Designing a nanobody against an outer membrane lipoprotein-sorting protein

The target is the outer membrane lipoprotein-sorting protein from Terrabacteria group bacterium ANGP1.

Target sequence: MAAAAAMMVAVGLPGERAAAQVPSPDEIIARVSEASASISGIADAAFKLWIKKPVTERPNCVFSGTLRLDQGRQTLTVEERTAGTFCWAVNQYVVGRLFEASEPVGAFLSRFDLTVLGQKLVDDDRYYLVQGKARDPKNNPRGLIAWIDYDRGLVIDGTLQYGWGTIDAEQRYSLINGVWVLTEQVLHSAKFDATLDASYSNFRFASP

Starting nanobody, numbered sequentially along the chain: EVQLVESGGGLVQAGGSLRLSCVASGITLSEARLAWYRQPPGNERDWVATIGFRRGYYADSVKGRFTVSRDNAKNTLYLQMNSLEPEDTATYYCWDLFREIWGQGTLVTVSS

Structure prediction before any mutation:
Amino acid sequence: MAAAAAMMVAVGLPGERAAAQVPSPDEIIARVSEASASISGIADAAFKLWIKKPVTERPNCVFSGTLRLDQGRQTLTVEERTAGTFCWAVNQYVVGRLFEASEPVGAFLSRFDLTVLGQKLVDDDRYYLVQGKARDPKNNPRGLIAWIDYDRGLVIDGTLQYGWGTIDAEQRYSLINGVWVLTEQVLHSAKFDATLDASYSNFRFASP
Amino acid sequence: EVQLVESGGGLVQAGGSLRLSCVASGITLSEARLAWYRQPPGNERDWVATIGFRRGYYADSVKGRFTVSRDNAKNTLYLQMNSLEPEDTATYYCWDLFREIWGQGTLVTVSS
């Protein structure tokens, strides 16, 4: 999920509100866009990816290297990988392509007509279950389901629907130097019976 | 034709347990995204639980008492409901989030 690598800015929490107030789709997009607009705090990070096929605890391919961030664009440089033709092909046709088309998550969400289907509190944060249908029916993905932490502007868990199948994503964030950053990500395709685990570390913050 | 059929509802005393089933046909459950909703008498349908890839998500009212799971070999989604309360009385529905298809529902009545 290229959009999931976008950095977020820590924001002040709104004052306490009743849990029944549901934001509009535009407010959700604005909040996520605000949180994801900042790459001002982070210049690069180390990454490690584990690809498992079939789904097991032992990965078939491991990749590591550097993720660079520039104004919401991400560039992945693989510096080490599991040897062999299979993992070479996975690097060329999956890893490279997965991050090549990245865009800020707010811009990505704006391509959909969103509907709030549910809500909950998690550690006093307002979470919303959001369904999206692509505004242009020719576009992929055609649909999405996502849990969004509205108070922090983070996409927590989601499913992207493509014509060929679905990709599930689960994401964990950590507070580092006052910024909520994506530190762990799991992507799963049931069609290909494959899982990609990613970790991001050694965040280097850009000088002003 | 995609169909979702719920079962397992019934009358139960407060503090009791029930397991609901949602059998899907015409789709592969691993490719579907399903959720449990419930409609209390005289009220709108409320979200109860969604199963993600590795985690279940639950409405605050059922957290710690309900567990969502799936069995892909049986093409079945489950809702295990423990420590039932009268407020859990509702018709429970399985919902396909992408296809926007509801099952017929199964009634759960929790008596005091």

All structures and outcomes here are computed rather than measured, with the effect of each substitution inferred from a model's assessment of the predicted interface.

1. With the starting design as the running best, what does R55A in the binder's CDR2 loop do? Result: predicted affinity falls. Binder Arg55 forms a salt bridge with target Glu170, which the small, uncharged alanine cannot supply. The model cannot place this variant reliably, so its contacts are unknown, but the loss suggests that positive charge is useful beside this acidic residue.

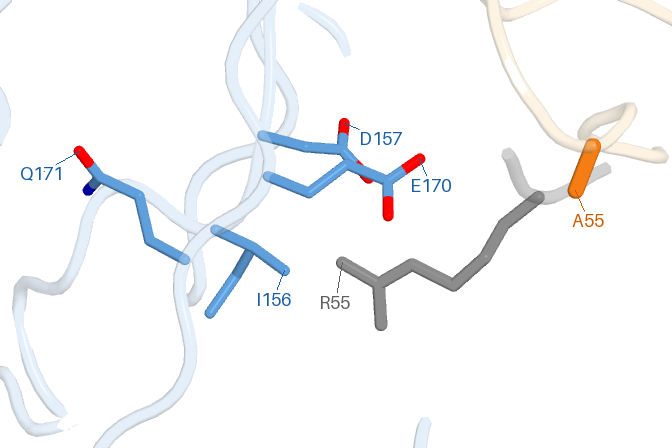
R55A near target Asp157 and Glu170, with the old side chain in gray, the new one in orange and target residues in blue. Dashes in these pictures mark polar contacts in a single prediction; some don't hold up in repeat predictions, and the text doesn't count them.

2. How does R33Y+L97N, changing CDR1 and CDR3 together, compare? Result: predicted affinity decreases. In the running best, binder Arg33 pairs with target Asp168 and hydrogen-bonds to Thr159 and Thr166. Binder Leu97 rests against target Ile145, and its backbone hydrogen-bonds to Gln131. Tyrosine removes a charge and asparagine makes a hydrophobic position polar. No dependable complex emerges, and either substitution could be responsible.

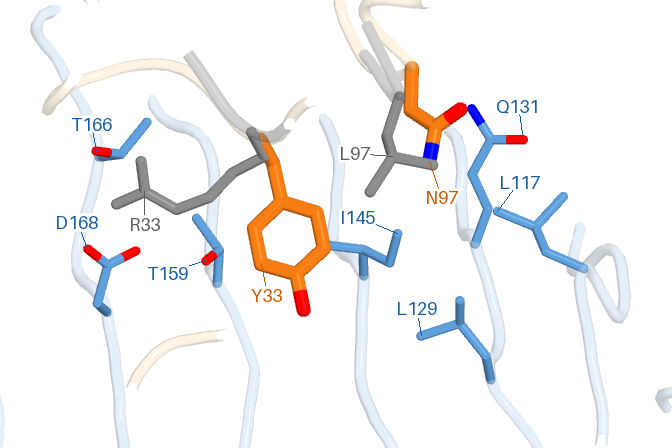
R33Y+L97N, with target residues including Gln131, Ile145, Thr159 and Asp168.

3. What happens when Y57F removes a hydroxyl group from CDR2? Result: predicted affinity is about the same, and the starting design remains the running best. Binder Tyr57 lies against target Trp147 and Asp157 and hydrogen-bonds to the latter. Phenylalanine keeps the packing without that bond, while binder Trp47 gains contact with target Gly118. The ring appears to matter more than its hydroxyl.

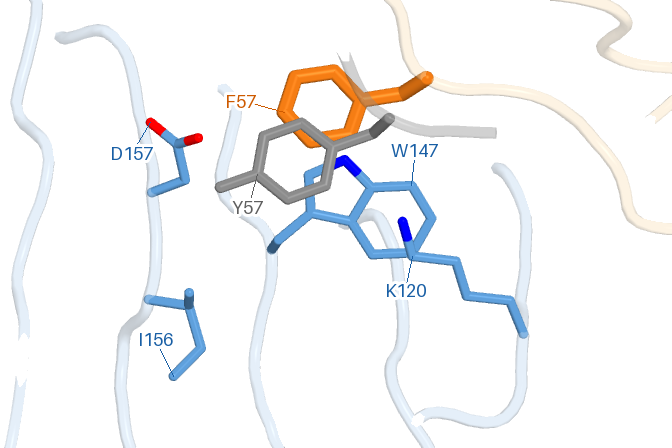
Y57F beside target Lys120, Trp147 and Asp157.

4. What comes of placing histidines in CDR1 and CDR3 with R33H+F98H? Result: predicted affinity falls. Binder Phe98 normally covers target Gly143, Leu144, Ile145, Thr159 and Gln161. Histidine offers this patch a smaller, more polar ring, and at binder position 33 it is a short, mostly neutral replacement for the arginine that pairs with target Asp168. The variant's placement is uncertain, and the two effects cannot be separated.

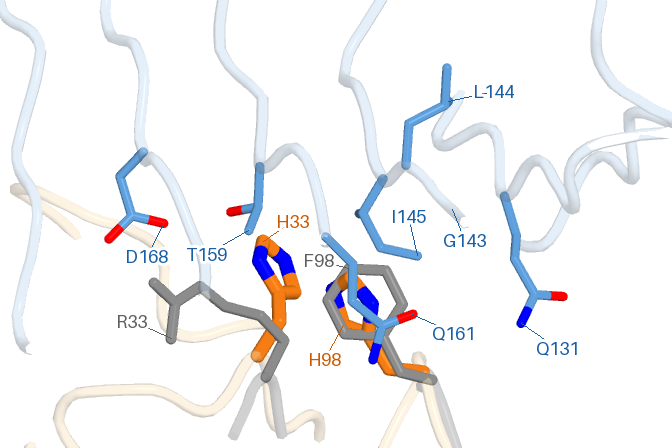
R33H+F98H laid onto the earlier design's pose, near target Ile145, Thr159, Gln161 and Asp168.

5. How does the design respond to F53E in CDR2? Result: there is a decrease in predicted affinity. Binder Phe53 lies across target Asp168, Glu170 and His188. The model settles on no trustworthy arrangement for the variant, but glutamate plausibly does harm both by removing a broad ring and by bringing negative charge to an acidic patch.

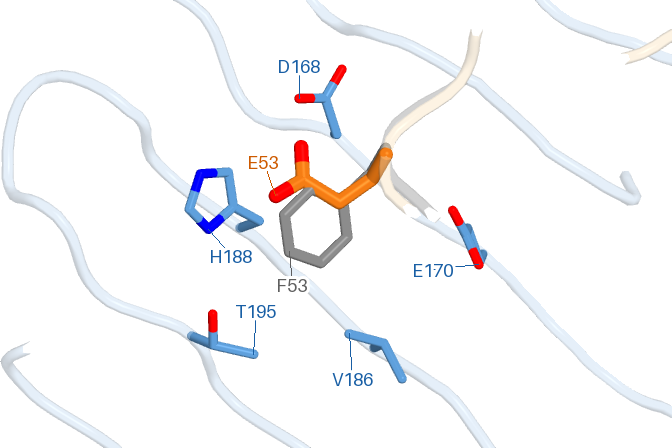
F53E superimposed on the earlier design's pose, by target Asp168, Glu170 and His188.

6. What if the CDR2 phenylalanine is joined by a CDR3 glycine, in Y57F+E100G? Result: predicted affinity falls. Binder Glu100 has a hydrogen bond to target Gln131 and a salt bridge to Lys133, and glycine has no side chain to make either. Since Y57F alone is tolerated, suspicion rests on E100G or the combination. Without a reliable structure, lost contacts cannot be distinguished from added loop flexibility.

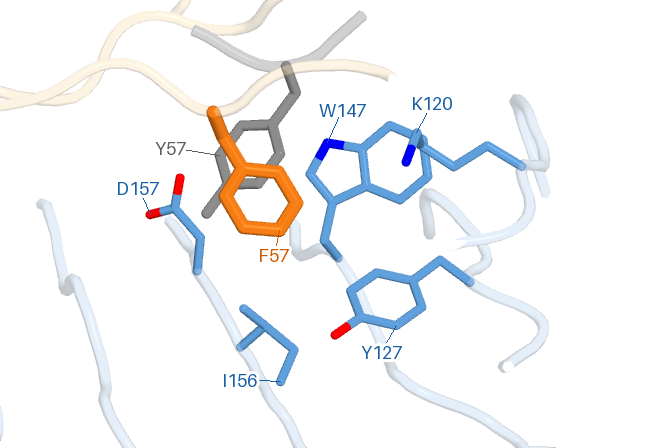
The Y57F substitution of Y57F+E100G, with target Lys120, Trp147 and Asp157.

7. What is the effect of R54S+F98W, which shrinks a CDR2 residue and enlarges one in CDR3? Result: predicted affinity decreases. Binder Arg54 forms a salt bridge with target Glu170 and touches Val186, and serine lacks both its charge and its reach. Tryptophan may also be too bulky for the site of binder Phe98, around target Ile145. These remain guesses, because the modelled complex is unreliable.

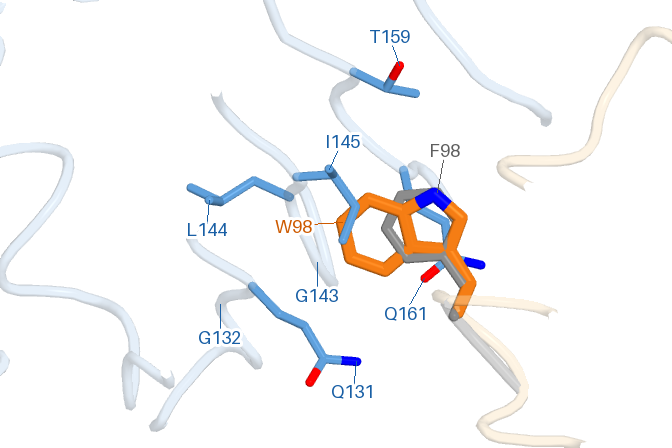
F98W from R54S+F98W, laid onto the earlier design's pose by target Gly143, Ile145 and Gln161.

8. How does E31S+F53H, in CDR1 and CDR2, fare? Result: predicted affinity falls, leaving the starting design in the lead. Binder Glu31 only grazes the target around Thr166 and Lys191, whereas binder Phe53 sits against target Asp168, Glu170 and His188. That makes the smaller, more polar ring a reasonable suspect, although neither substitution is isolated and the variant cannot be positioned with confidence.

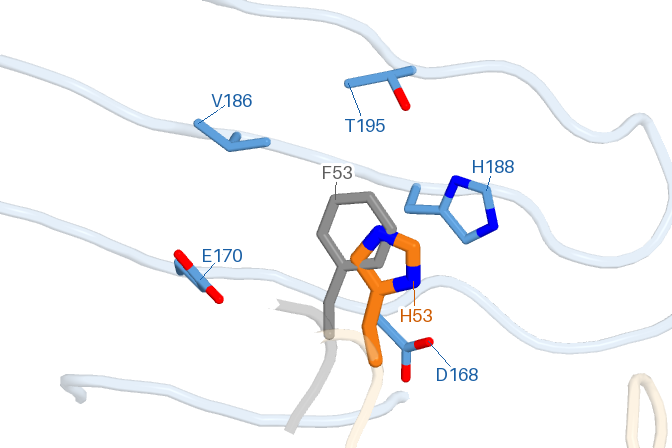
F53H from E31S+F53H, near target Asp168, Glu170 and His188.

9. What does G52I do by adding a branched side chain to CDR2? Result: predicted affinity rises sharply, and this variant becomes the running best. Binder Gly52 has no consistent contact, but isoleucine reaches target Ile145, Asp157 and Gly158. It probably fills vacant space over the strand, where the target's own glycine leaves room. Elsewhere, binder Glu31 gains a hydrogen bond to the backbone of target Thr166, while binder Glu100 loses its bond to target Gln131.

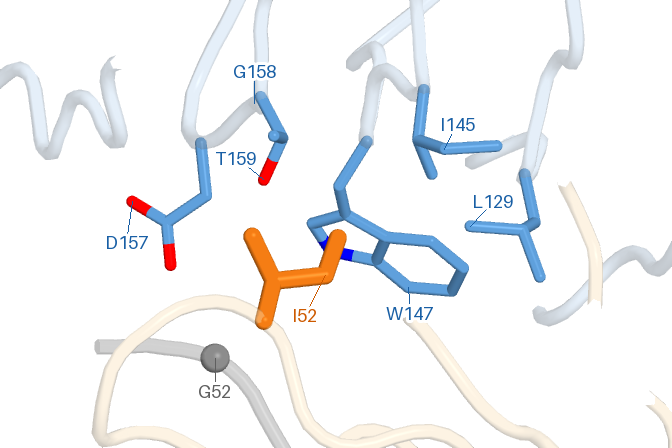
G52I among target Ile145, Trp147, Asp157 and Gly158.

10. With Ile52 carried forward, what follows from Y57G+W95E in CDR2 and CDR3? Result: predicted affinity decreases. Glycine gives up the tyrosine's packing on target Trp147 and Asp157 and merely brushes the surface. Binder Trp95 leans on target Leu117, whereas glutamate finds no regular partner. Losing aromatic cover over hydrophobic residues is a likely explanation, though each substitution's share is unknown.

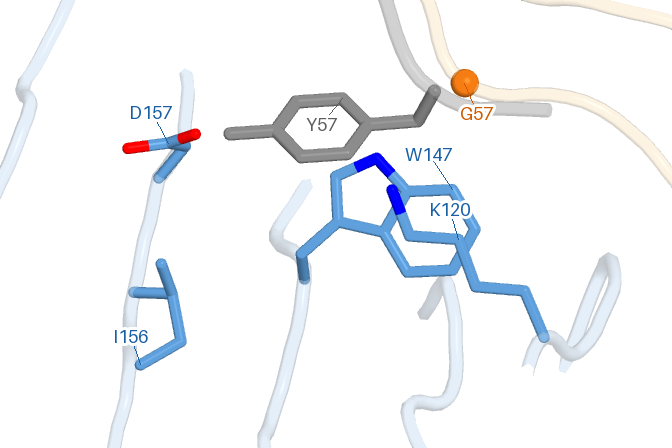
Y57G from Y57G+W95E, beside target Lys120, Trp147 and Asp157.

11. Where does T28D+F53W, in CDR1 and CDR2, take the design? Result: predicted affinity increases, and both substitutions enter the running best. Binder Trp53 keeps the phenylalanine's contacts with target Asp168, Glu170 and His188, extends to Val186 and Thr195, and hydrogen-bonds to His188. Its larger ring system, which carries an NH donor, seems well suited to this partly polar surface. Binder position 28 makes no lasting contact before or after, but a contribution from T28D cannot be excluded.

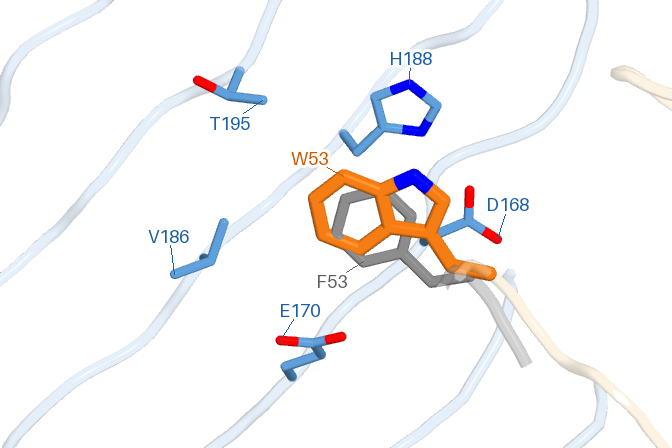
F53W from T28D+F53W, with target Asp168, Glu170, Val186, His188 and Thr195.

12. What about W53Y+F98I, in CDR2 and CDR3? Result: this pair brings a fall in predicted affinity. Binder Tyr53 still meets target Asp168, Glu170 and His188, but loses Val186, Thr195 and the hydrogen bond to His188. Binder Ile98 touches target Ile145 and Gln161, giving up the phenylalanine's contacts with Gly143, Leu144 and Thr159. Both replacements cover less of the target, so both may contribute.

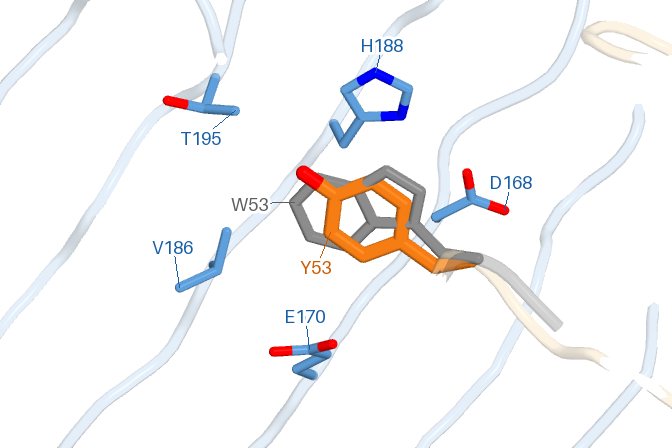
W53Y from W53Y+F98I, near target Glu170, Val186 and His188.

13. How does I52G+W53Y, at neighbouring CDR2 positions, turn out? Result: predicted affinity decreases. Binder Gly52 no longer reaches target Asp157 and Gly158, and binder Tyr53 lies against only target Asp168 and His188. Variant 9 suggests that removing the isoleucine is costly in itself, and the smaller ring may add to that cost.

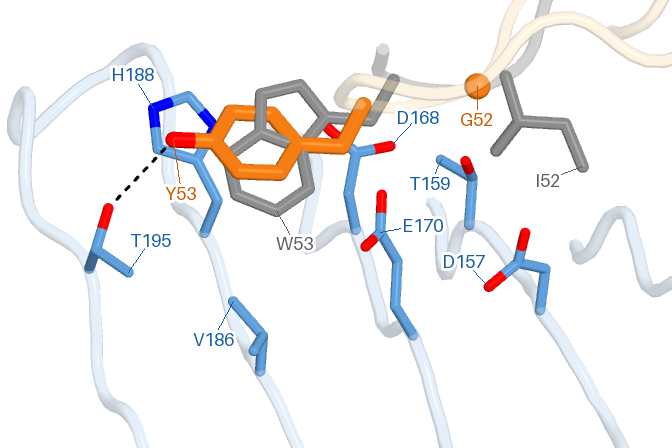
I52G+W53Y, with target residues including Asp157, Asp168 and His188.

14. What does L97M+E100V do within CDR3? Result: predicted affinity holds roughly steady, and neither substitution is kept. Binder Met97 preserves the leucine's packing on target Leu117 and Ile145, along with the backbone hydrogen bond to Gln131. Binder Glu100 by now only skims target Gln131 and Lys133, and valine likewise skims Gln131, so there may be little to lose at that position.

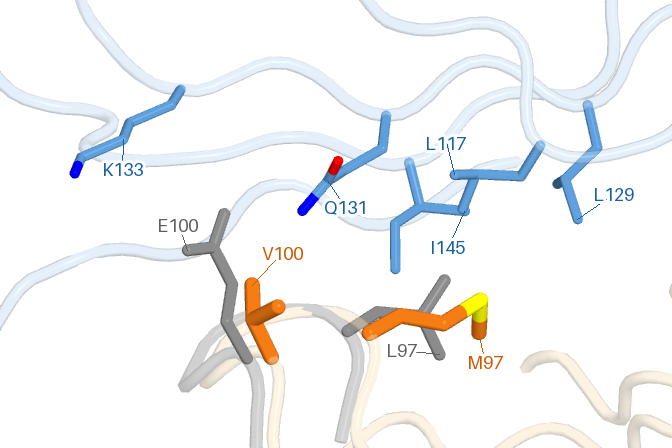
L97M+E100V beside target Leu117, Gln131, Lys133 and Ile145.

15. And what does R99N+E100D do in the same loop? Result: predicted affinity rises, making this the running best. Although shorter than glutamate, binder Asp100 forms a salt bridge with target Lys133. Binder Ile52 also picks up contact with target Ile145, and binder Trp95 with target Leu117. Neither arginine nor asparagine at binder position 99 engages the target consistently. The salt bridge is an appealing explanation, but R99N could help by altering the loop's shape or charge.

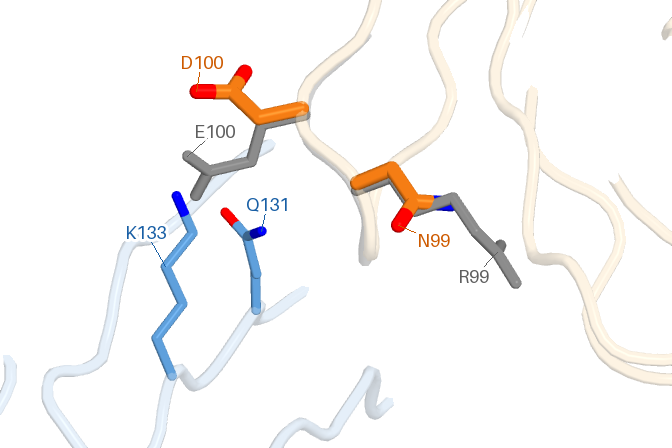
R99N+E100D with target Gln131 and Lys133.

16. With Asn99 and Asp100 retained, how does W53N+A59Y in CDR2 compare? Result: predicted affinity falls steeply. Binder Asn53 contacts only target Asp168, abandoning Glu170, Val186 and His188, and neighbouring binder Arg54 loses its salt bridge to target Glu170. Binder Tyr59, like the alanine, hardly meets the target, but adjacent Asp60 loses its hydrogen bond to the backbone of target Leu121. Losing the tryptophan is probably the larger problem, though both sites are disturbed.

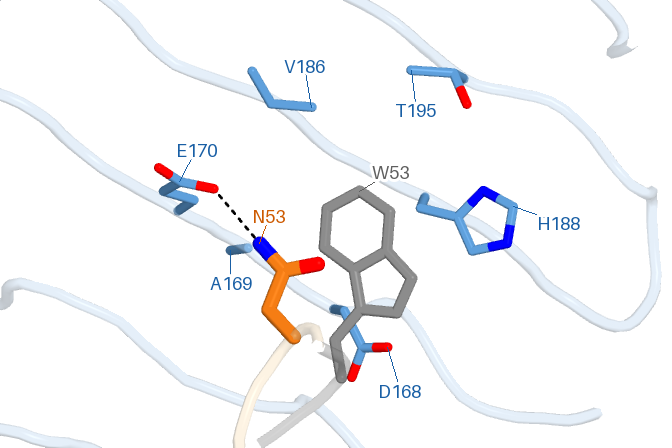
W53N from W53N+A59Y, near target Asp168, Glu170, Val186 and His188.

17. What happens with Y57R+F98V, in CDR2 and CDR3? Result: there is a large decrease in predicted affinity. The variant removes the binder rings that cover target Trp147 and Asp157 at one site, and Gly143, Leu144, Thr159 and Gln161 at the other. Arginine could in principle pair with target Asp157, but the model finds no convincing complex. Lost aromatic packing at either site, or both, is a plausible cause.

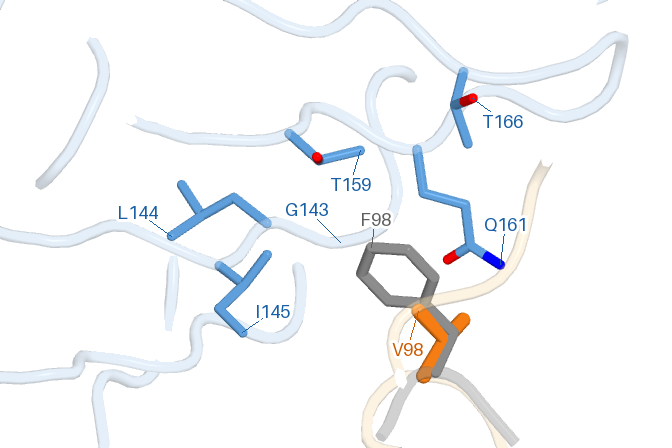
F98V from Y57R+F98V, overlaid on the earlier design's pose by target Gly143, Leu144, Thr159 and Gln161.

18. What does R33T do by itself in CDR1? Result: predicted affinity falls, and the running best is unchanged. Binder Arg33 hydrogen-bonds to target Thr159 and forms a salt bridge with Asp168, whereas threonine makes only glancing contact with Ile145 and Thr159. Binder Glu31 also loses its hydrogen bonds to target Thr166. This position appears to need arginine's length and charge, a reading consistent with variants 2 and 4.

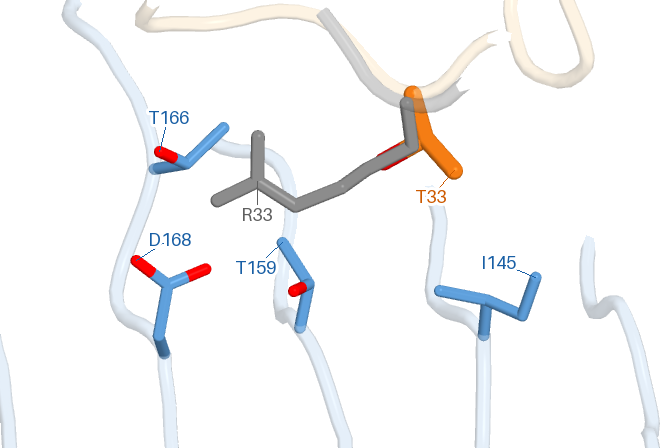
R33T among target Ile145, Thr159, Thr166 and Asp168.

The overall best design is variant 15, which carries T28D+G52I+F53W+R99N+E100D and has a far higher predicted affinity than the start, with a confidently modelled interface.

Final sequence: EVQLVESGGGLVQAGGSLRLSCVASGIDLSEARLAWYRQPPGNERDWVATIIWRRGYYADSVKGRFTVSRDNAKNTLYLQMNSLEPEDTATYYCWDLFNDIWGQGTLVTVSS

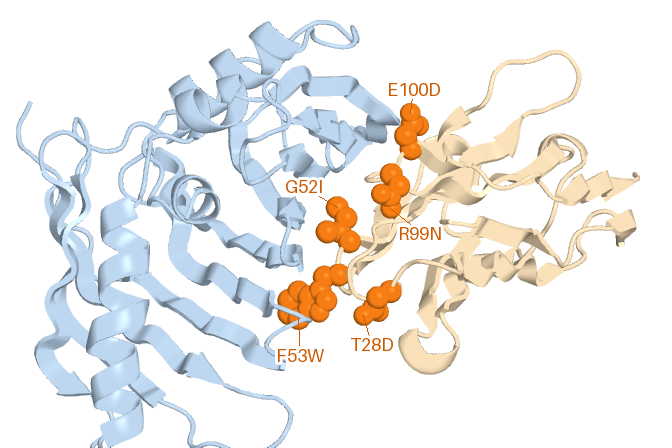
The whole final complex, with the target in pale blue, the binder in pale orange and side chains that differ from the start as orange spheres.

The predictions favor a binder that covers the target's strands with hydrophobic and aromatic side chains. The clearest gain comes from isoleucine at binder position 52, over target Ile145, Asp157 and Gly158. Tryptophan appears preferred at position 53, against target Val186 and His188, and phenylalanine at 98, across target Gly143 to Leu144, Thr159 and Gln161, although both preferences rest on paired substitutions. Position 57 accepts tyrosine or phenylalanine against target Trp147, and position 97 seems to accept leucine or methionine against target Leu117 and Ile145. Binder Trp47 and Trp95 extend this cover around target Leu117.

Around that packing, the predictions favor complementary charges: binder Arg33 facing target Asp168, binder Arg54 and Arg55 facing target Glu170, and binder Asp100 facing target Lys133. Binder Asp60 also pairs with target Lys120, though no variant tests it. The changes to avoid, as modelled, are shortening the arginines at 33 and 55, placing an acidic or small polar residue at 53, and trading the interface's aromatic rings for small or charged side chains.